The target is a bacterial phosphohydrolase.

Target sequence: MSWIQTYTGKAFYPLREEPGIIDIRDIAHALSLQCRFNGHCSDFYSVAQHSVHVSEVVPDAFALWGLLHDAAEAYLTDLPRPVKSHMPQFRDLEDRLLGLIMAQHQLSMPMPDEVRLADEQMLMTEARDLMEVPPMDWKIPVMPFDDMKIKPLSPKKAEQLFLQRYAELTA

Starting binder sequence: QELSPEERREAWRAFYREMFVAYRAYRENPGEENLQAVRRLFRRIYRELGNHDAIRLFAAVRRRIDQ

Computed backbone of the complex, before any changes:
């Protein structure tokens, strides 16, 4: 079988150069049901909520890029870094799909350094609030946001906020 | 806490020079001491200039050094 069914009922062909219709409703829904940290955080915390937070902390020119930076995971899911680093074909597929999503929004690849840096800082903030003390330093050269505490939202609420933020940024 | 636009530009330039030195040292020798120096400096910049400017500044330094 070469296709998957999306939340809105569309056929999506991950391995094709033109994989199908990319619908923000499918992205928001799927990301709202995907837990960060491969589910090892203390409570369910969605990629959708993470994406909204990143869009809010980057400079305004990068907000839409920040909101959509993990959007390919709506179709491919995420793999832990130690696993993904040994799967170059998966990374190429991820990059290609993200490129299609970005092109649909008149955004350019690669990920801006501002978004990459904000994502790293958000990771540190999320880990502070939602993970046990790590047994070893993650060696990320930033500090958590001082003025933010992560309060996990339900999938439905996170989906609503993602779509609301998307509407704000694309109006 | 409210800096004038000129004061913000001056602070930004001073922090840029500090971060350039600290981040280059970290990239050349990624040990614990250099890592913590970058982290502490980033936190100072964030507290003084806010997260948007801190992100812009550190991204600019990383572009300069990592190229």
């Amino acid at each position: 079988m070469s296709w998957i069914q999306t939340y809105t009922g569309k056929a999506f062909y991950p391995l094709r150069e033109e994989p199908g219709i990319i619908d923000i409703r499918d992205i928001a829904h799927a990301l709202s049901l995907q837990c960060r940290f491969n589910g090892h955080c203390s409570d369910f915390y969605s990629v959708a909520q993470h994406s909204v937070h990143v869009s809010e902390v980057v400079p305004d020119a990068f907000a839409l890029w920040g909101l959509l930076h993990d959007a390919a995971e709506a179709y491919l899911t995420d793999l832990p870094r130690p696993v993904k680093s040994h799967m170059p074909q998966f990374r190429d597929l991820e990059d290609r799909l993200l490129g299609l999503i970005m092109a649909q929004h008149q955004l350019s690849m690669p990920m801006p350094d501002e978004v990459r840096l904000a994502d790293e800082q958000m990771l540190m903030t999320e880990a502070r609030d939602l993970m046990e003390v790590p047994p070893m330093d993650w060696k990320i050269p930033v500090m958590p946001f001082d003025d933010m505490k992560i309060k996990p939202l339900s999938p439905k609420k996170a989906e609503q906020l993602f779509l609301q933020r998307y509407a704000e940024l694309t109006a | 806490q409210e800096l004038s636009p000129e004061e913000r530009r001056e602070a930004w330039r001073a922090f840029y020079r500090e971060m350039f030195v600290a981040y280059r040292a970290y990239r050349e020798n990624p040990g614990e001491e250099n890592l913590q120096a970058v982290r502490r400096l980033f936190r100072r910049i964030y507290r003084e200039l806010g997260n948007h400017d801190a992100i812009r500044l550190f991204a600019a330094v990383r572009r300069r050094i990592d190229q």

All structures and outcomes here come from computational prediction, and none has been measured in an assay.

## Round 1: Y46→E

Y46, on the binder's second helix, lies against target F145 and D146 and hydrogen-bonds to D147. Applied to the starting design, Y46→E is predicted to favor binding, and the variant becomes the current lead.

The glutamate trades those contacts for a hydrogen bond to target Q121. Binder N51 also bonds to Q121, and binder R43 to the backbone of target P144. This polar network may outweigh the lost aromatic packing.

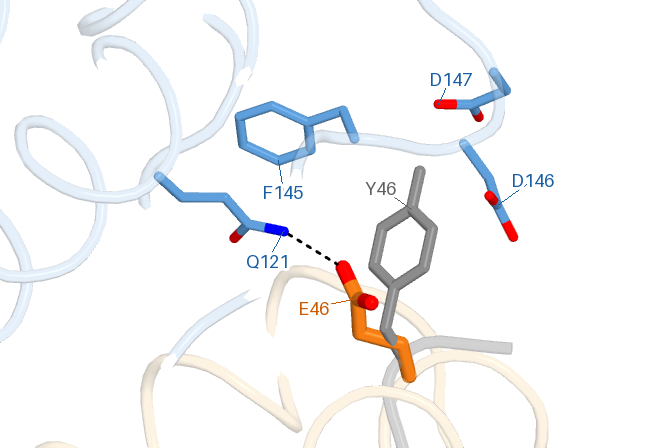
Y46→E, with the old side chain in gray, the new one in orange, and target Q121, F145, D146 and D147 in blue. Throughout, dashed lines are the polar contacts of just the one model drawn; the text counts only contacts that most of the models share.

## Round 2: E32→D/R39→Q

Binder E32 sits near the like-charged target D137. Binder R39 forms a salt bridge with that aspartate, bonds to the backbone of target I140 and rests on P141, V142 and M143. The pair is a computed regression from the current lead and is dropped.

Q39 keeps the backbone bond and packing but loses the salt bridge, while D32 stays near D137. Uncompensated repulsion is a plausible cause.

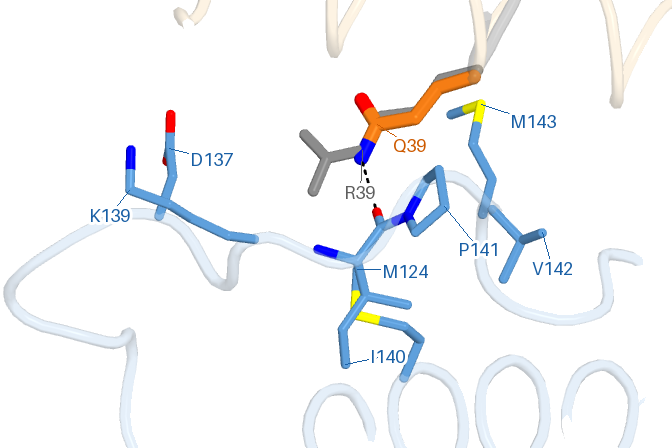
R39→Q beside target D137 and K139 through M143.

## Round 3: R39→Q

Here the only replacement is at binder R39, the partner of target D137. In silico, R39→Q should lower affinity, so the lead stands.

Glutamine again holds the target's I140 backbone, but the salt bridge and M143 contact go. This replacement is costly even without E32→D, probably because it removes the charge.

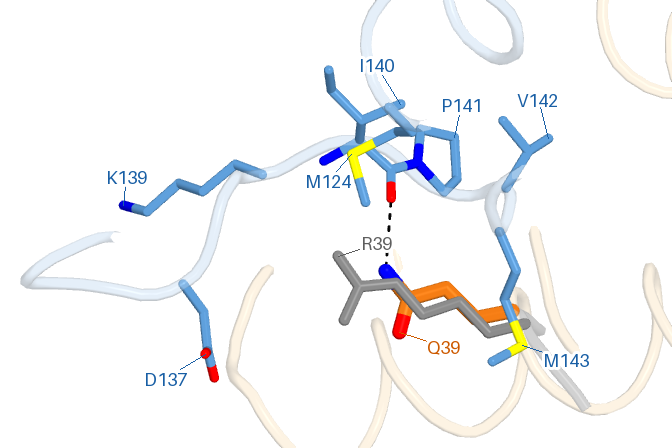
R39→Q with target D137, I140, P141, V142 and M143.

## Round 4: Y26→L/R39→Y

Y26, on the binder's first helix, only grazes target K139 and P141, whereas binder R39 engages that loop from D137 to M143. Modelled affinity following Y26→L/R39→Y decreases sharply, and neither is kept.

No reliable bound arrangement emerges, so new contacts cannot be read. A rigid ring at 39 may fail to reproduce arginine's backbone hydrogen bond, though Y26→L could contribute.

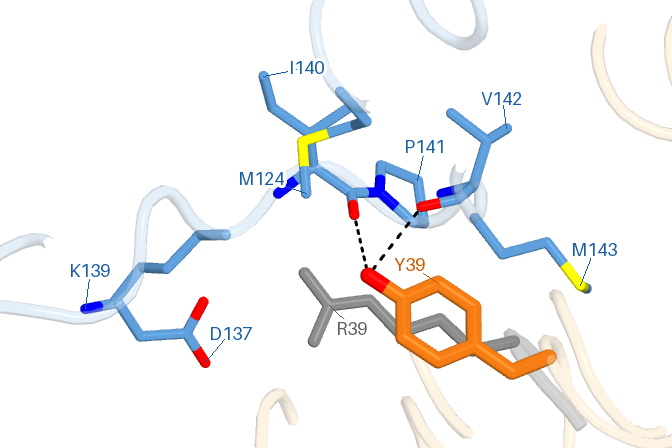
R39→Y alongside target D137 and K139 through M143.

## Round 5: L35→T/R56→K

Binder L35 covers target K139 and P141, and R56, on the binder's third helix, leans on target P59. The prediction for L35→T/R56→K is a probable impairment, and a large one, so the lead is unchanged.

The binder cannot be placed with confidence. Threonine is shorter and more polar than leucine and may cover the loop poorly, but neither replacement is isolated.

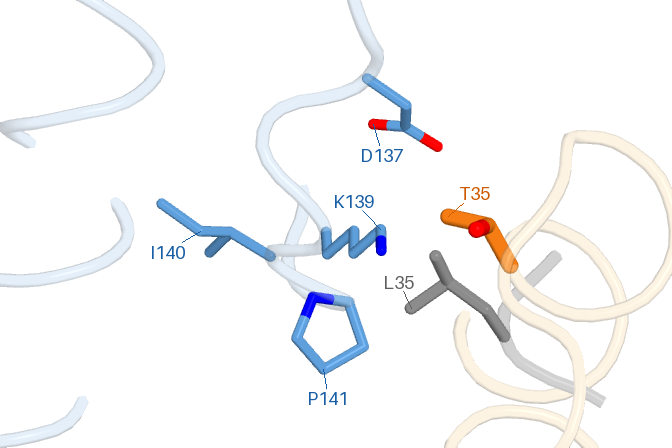
L35→T near target K139, I140 and P141.

## Round 6: F42→L

Binder F42 presses against target Q121 and V142. The F42→L variant's affinity is estimated to be far lower than that of the current lead, which keeps phenylalanine.

The complex is too uncertain to interpret. Hydrophobicity alone seems insufficient here, and the shorter, branched leucine may lack the necessary reach or shape.

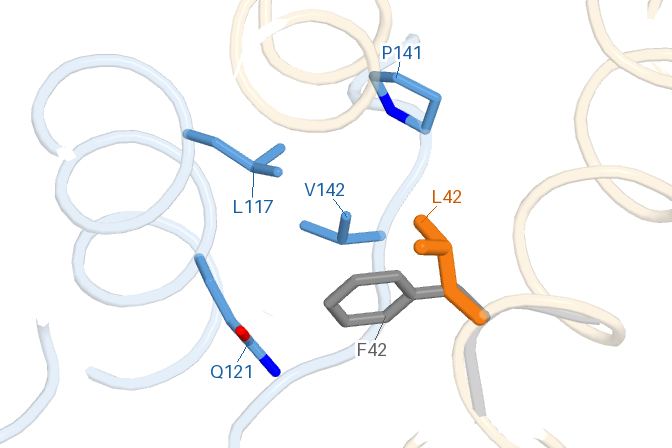
F42→L laid onto the earlier design's pose, with target L117, Q121, P141 and V142.

## Round 7: H52→D

Binder H52 hydrogen-bonds to the backbone of target E56, V57 and V58 and nestles against V57 through P59. Applied to the current lead, H52→D strongly disfavors predicted binding and is discarded.

Aspartate retains only the P59 contact, and binder R47 loses its salt bridge to target D146. A carboxylate cannot donate hydrogen bonds to backbone carbonyls, and nearby target D60 probably repels it.

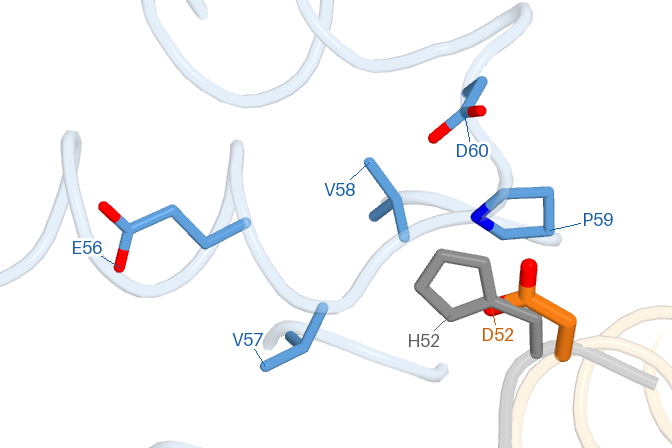
H52→D beside target E56 through D60.

## Round 8: R39→Q/H52→K/A60→G

Binder R39 pairs with target D137, binder H52 holds the target's E56 to P59 stretch, and binder A60 has no steady contact. The triple replacement is a computed improvement and becomes the current lead.

K52 keeps the packing and the E56 backbone bond, and adds a salt bridge to target D60. Q39 holds the target's I140 backbone, while G60 makes no lasting contact. Since R39→Q alone is unfavorable, the lysine's charge pairing is the likeliest explanation, although its share cannot be separated from the others.

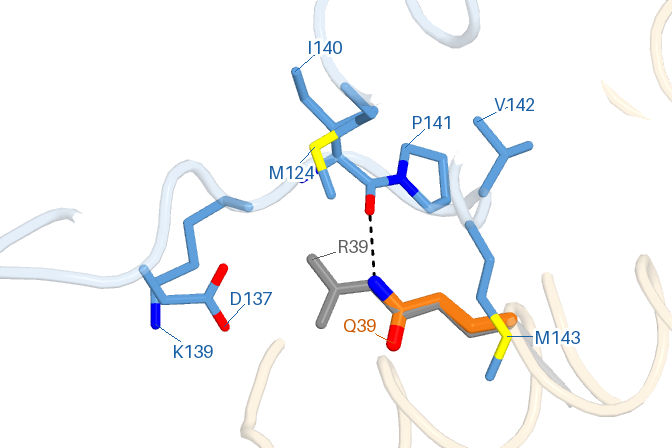
R39→Q facing target D137 and K139 through M143.

## Round 9: R43→W/I55→L/A59→R

Binder R43 touches target M143, bonds to the P144 backbone and pairs with D146. Binder I55 fits against target P59, E114 and A118, and binder A59 against target D113 and E114. In silico, these replacements should greatly lower affinity, and none carries forward.

There is no trustworthy structure to inspect. Tryptophan cannot form the salt bridge, and arginine may be too bulky for alanine's place despite the acidic surroundings.

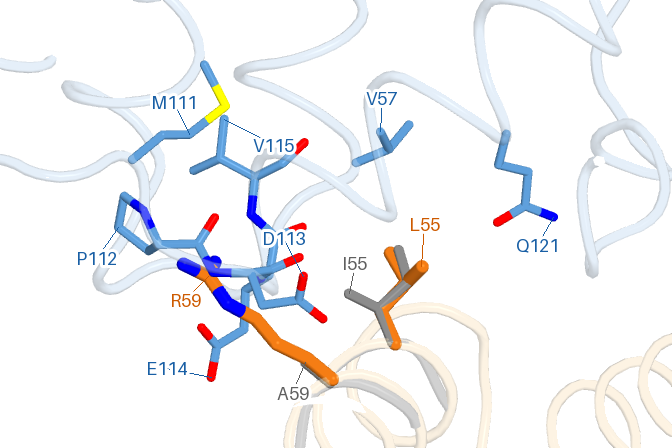
I55→L/A59→R laid onto the earlier design's pose, near target V57, D113, E114 and Q121.

## Round 10: F42→L/R56→D/F58→Y

Binder F42 contacts target Q121 and V142, binder R56 meets target P59, and binder F58 lies across target L117, P141 and V142. Relative to the current lead, expected affinity decreases steeply, and the set is dropped.

The binding geometry is unresolved. F42→L, already damaging alone, might suffice, but an added acid near target D60 and a hydroxyl in a hydrophobic patch could also hurt.

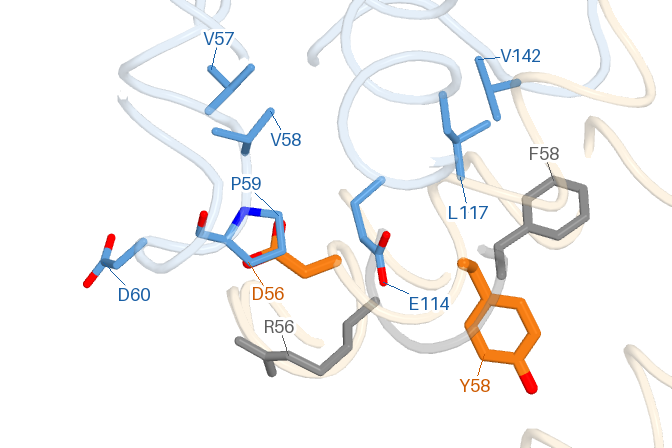
R56→D/F58→Y laid onto the earlier design's pose, with target P59, D60, L117 and V142.

## Round 11: R43→Y/A59→N

Binder R43 engages target M143, P144 and D146, while binder A59 sits against target D113 and E114. R43→Y/A59→N is modelled as a probable severe impairment, so the lead stays.

Again no dependable complex results. As in round 9, an aromatic residue displaces the arginine and position 59 grows, so lost charge pairing, crowding or both could be responsible.

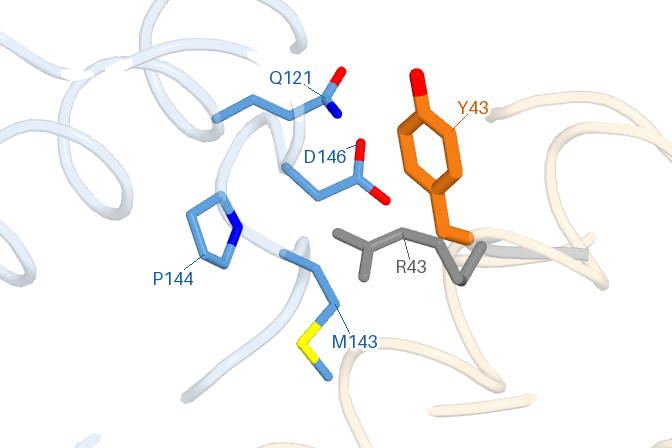
R43→Y with target Q121, M143, P144 and D146.

## Round 12: D66→E

Binder D66 has no consistent contact with the target. The D66→E variant's affinity is estimated to be close to that of the current lead, and it is not adopted.

The longer acid approaches the like-charged target D113 without finding a favorable partner. This position is probably too peripheral for such a conservative change to matter.

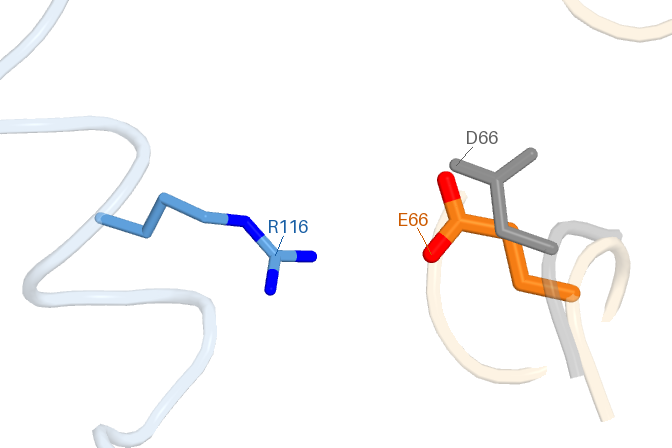
D66→E and target R116.

## Round 13: Y26→F

Binder Y26 just brushes target K139. Applied to the current lead, Y26→F is predicted to be binding-neutral, and tyrosine stays.

Phenylalanine makes only glancing contact with target K139 and P141, which suggests that the hydroxyl contributes little.

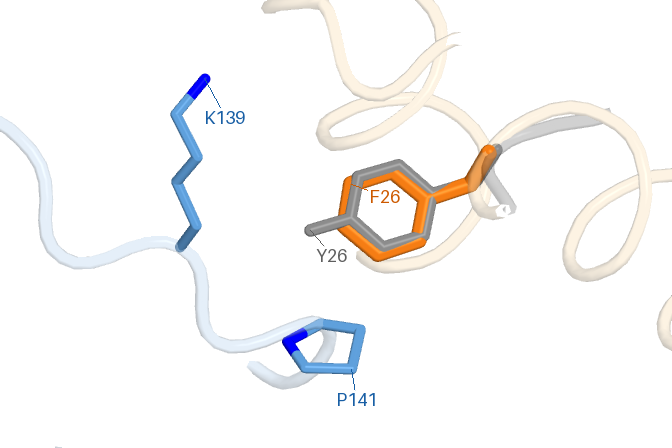
Y26→F near target K139 and P141.

## Round 14: E32→D/F42→M

Binder E32 now has no steady partner, and binder F42 still rests on target Q121 and V142. E32→D/F42→M is a computed improvement on the current lead and takes its place.

D32 forms a salt bridge with target K139, although it is near D137, and M42 keeps the target V142 contact. Binder N51 gains a hydrogen bond to target D147, and binder I55 reaches target F145. Flexible, unbranched methionine may let the helices settle in a way leucine cannot, but the new salt bridge could equally explain the gain.

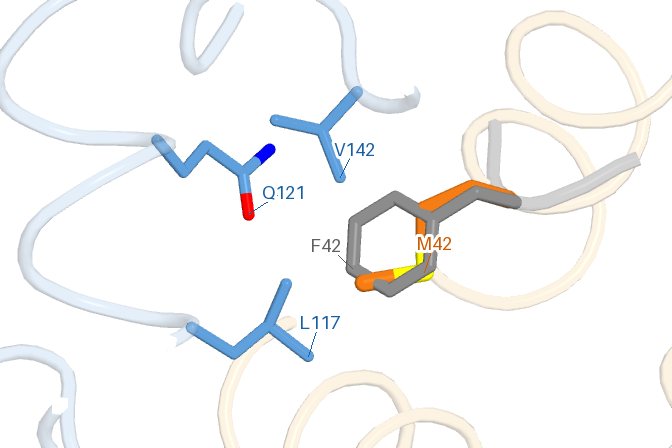
F42→M among target L117, Q121 and V142.

## Round 15: Y26→D/L35→P/E46→R

Binder Y26 skims target K139, binder L35 covers target K139 and P141, and binder E46 bonds to target Q121. In silico, this combination should lower affinity, so it is set aside.

R46 keeps the Q121 bond and adds others to the backbone of target M143 and P144. D26 touches target P141, and P35 shifts from P141 to I140. However, binder Q39 and M42 both lose target V142. Proline may distort the second helix enough to outweigh the added contacts.

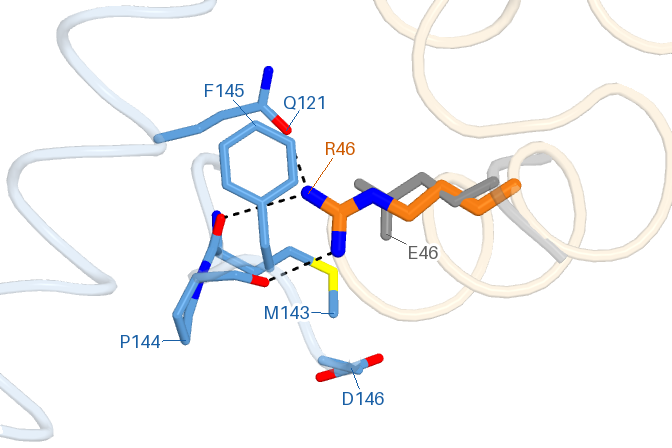
E46→R with target Q121 and M143 through D146.

## Round 16: Q39→L

Binder Q39 bonds to the backbone of target I140 and lies along P141 through M143. Following Q39→L, modelled affinity decreases greatly, and the lead retains glutamine.

No convincing placement is found. Arginine and glutamine can both donate a side-chain hydrogen bond to that backbone and leucine cannot, so this bond may anchor the helix to the loop.

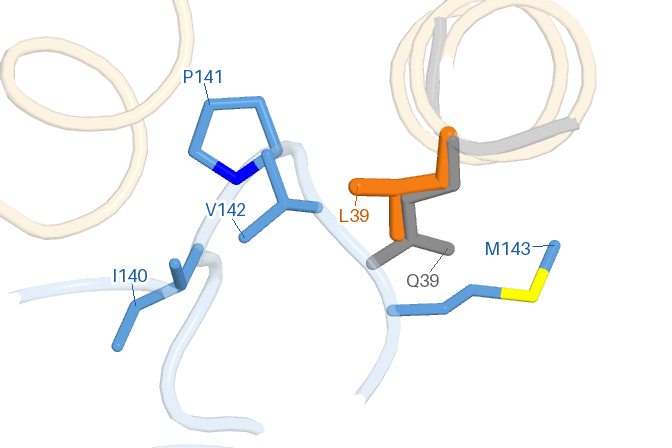
Q39→L laid onto the earlier design's pose, beside target I140 through M143.

## Round 17: M42→A

Binder M42 leans on target V142. The prediction for M42→A is a probable major impairment, and methionine stays.

Alanine makes no steady contact. Binder Q39 also loses target V142, binder E46 its bond to target Q121, and binder R47 its salt bridge to target D146. Filling this space apparently supports contacts along the second helix.

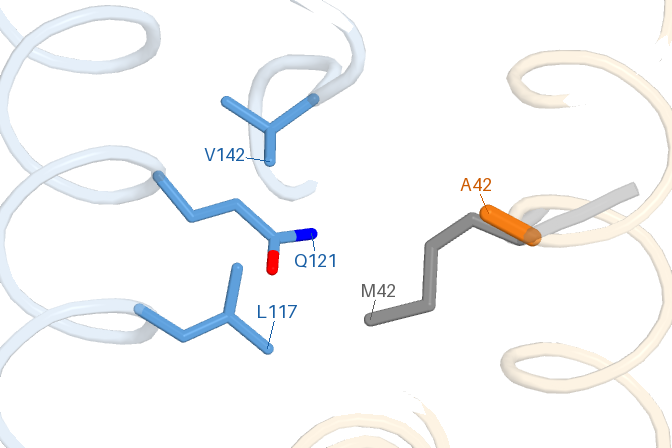
M42→A with target L117, Q121 and V142.

## Round 18: K52→R/F58→W/R62→K

Binder K52 pairs with target D60, binder F58 covers target L117, P141 and V142, and binder R62 touches target L117 and pairs with E120. This variant's affinity is estimated to be far lower than that of the current lead, and it is not kept.

R52 exchanges the D60 salt bridge for backbone bonds to target E56 and V58, and K62 loses steady contact. W58 retains the same partners, but binder Q39 and M42 lose target V142. Both the missing salt bridges and crowding by tryptophan are plausible causes.

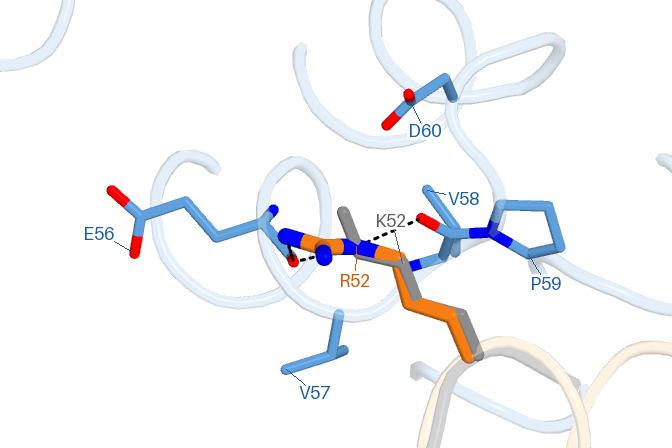
K52→R beside target E56 through D60.

## What the predictions favor

The best design overall comes from round 14. It carries E32→D/R39→Q/F42→M/Y46→E/H52→K/A60→G and is predicted to bind far better than the start, with a confidently modelled interface.

Final binder sequence: QELSPEERREAWRAFYREMFVAYRAYRENPGDENLQAVQRLMRRIERELGNKDAIRLFAGVRRRIDQ

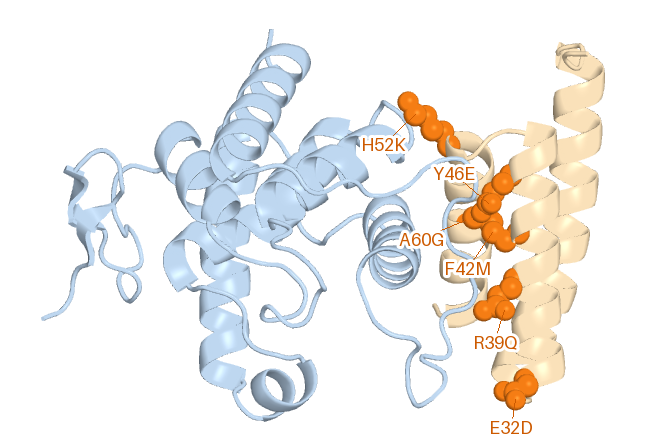
The final complex, with the target pale blue, the binder pale orange and side chains that differ from the start as orange spheres.

Along the binder's second helix, the predictions favor a long hydrogen-bond donor at 39 for the target's I140 backbone, with arginine beating glutamine when compared alone. They also favor methionine or phenylalanine at 42 against target V142, and glutamate at 46 for target Q121. The best design adds aspartate at 32 for target K139 and retains binder L35 on target P141 and binder R43 and R47 at target D146.

On the third helix, the favored pattern is hydrophobic packing flanked by positive charge. Binder I55 and F58 cover the patch around target L117, and position 59 stays small. Binder K52 pairs with target D60, binder R62 with target E120, and binder R63 with target D113 and E114. Support here comes mostly from contacts and combined replacements.

The clearest things to avoid, each sharply unfavorable alone in the predictions, are leucine at 39, leucine or alanine at 42, and aspartate at 52. Aromatics at 39 or 43, threonine or proline at 35, and larger residues at 59 are also suspect, though they appear only in combinations.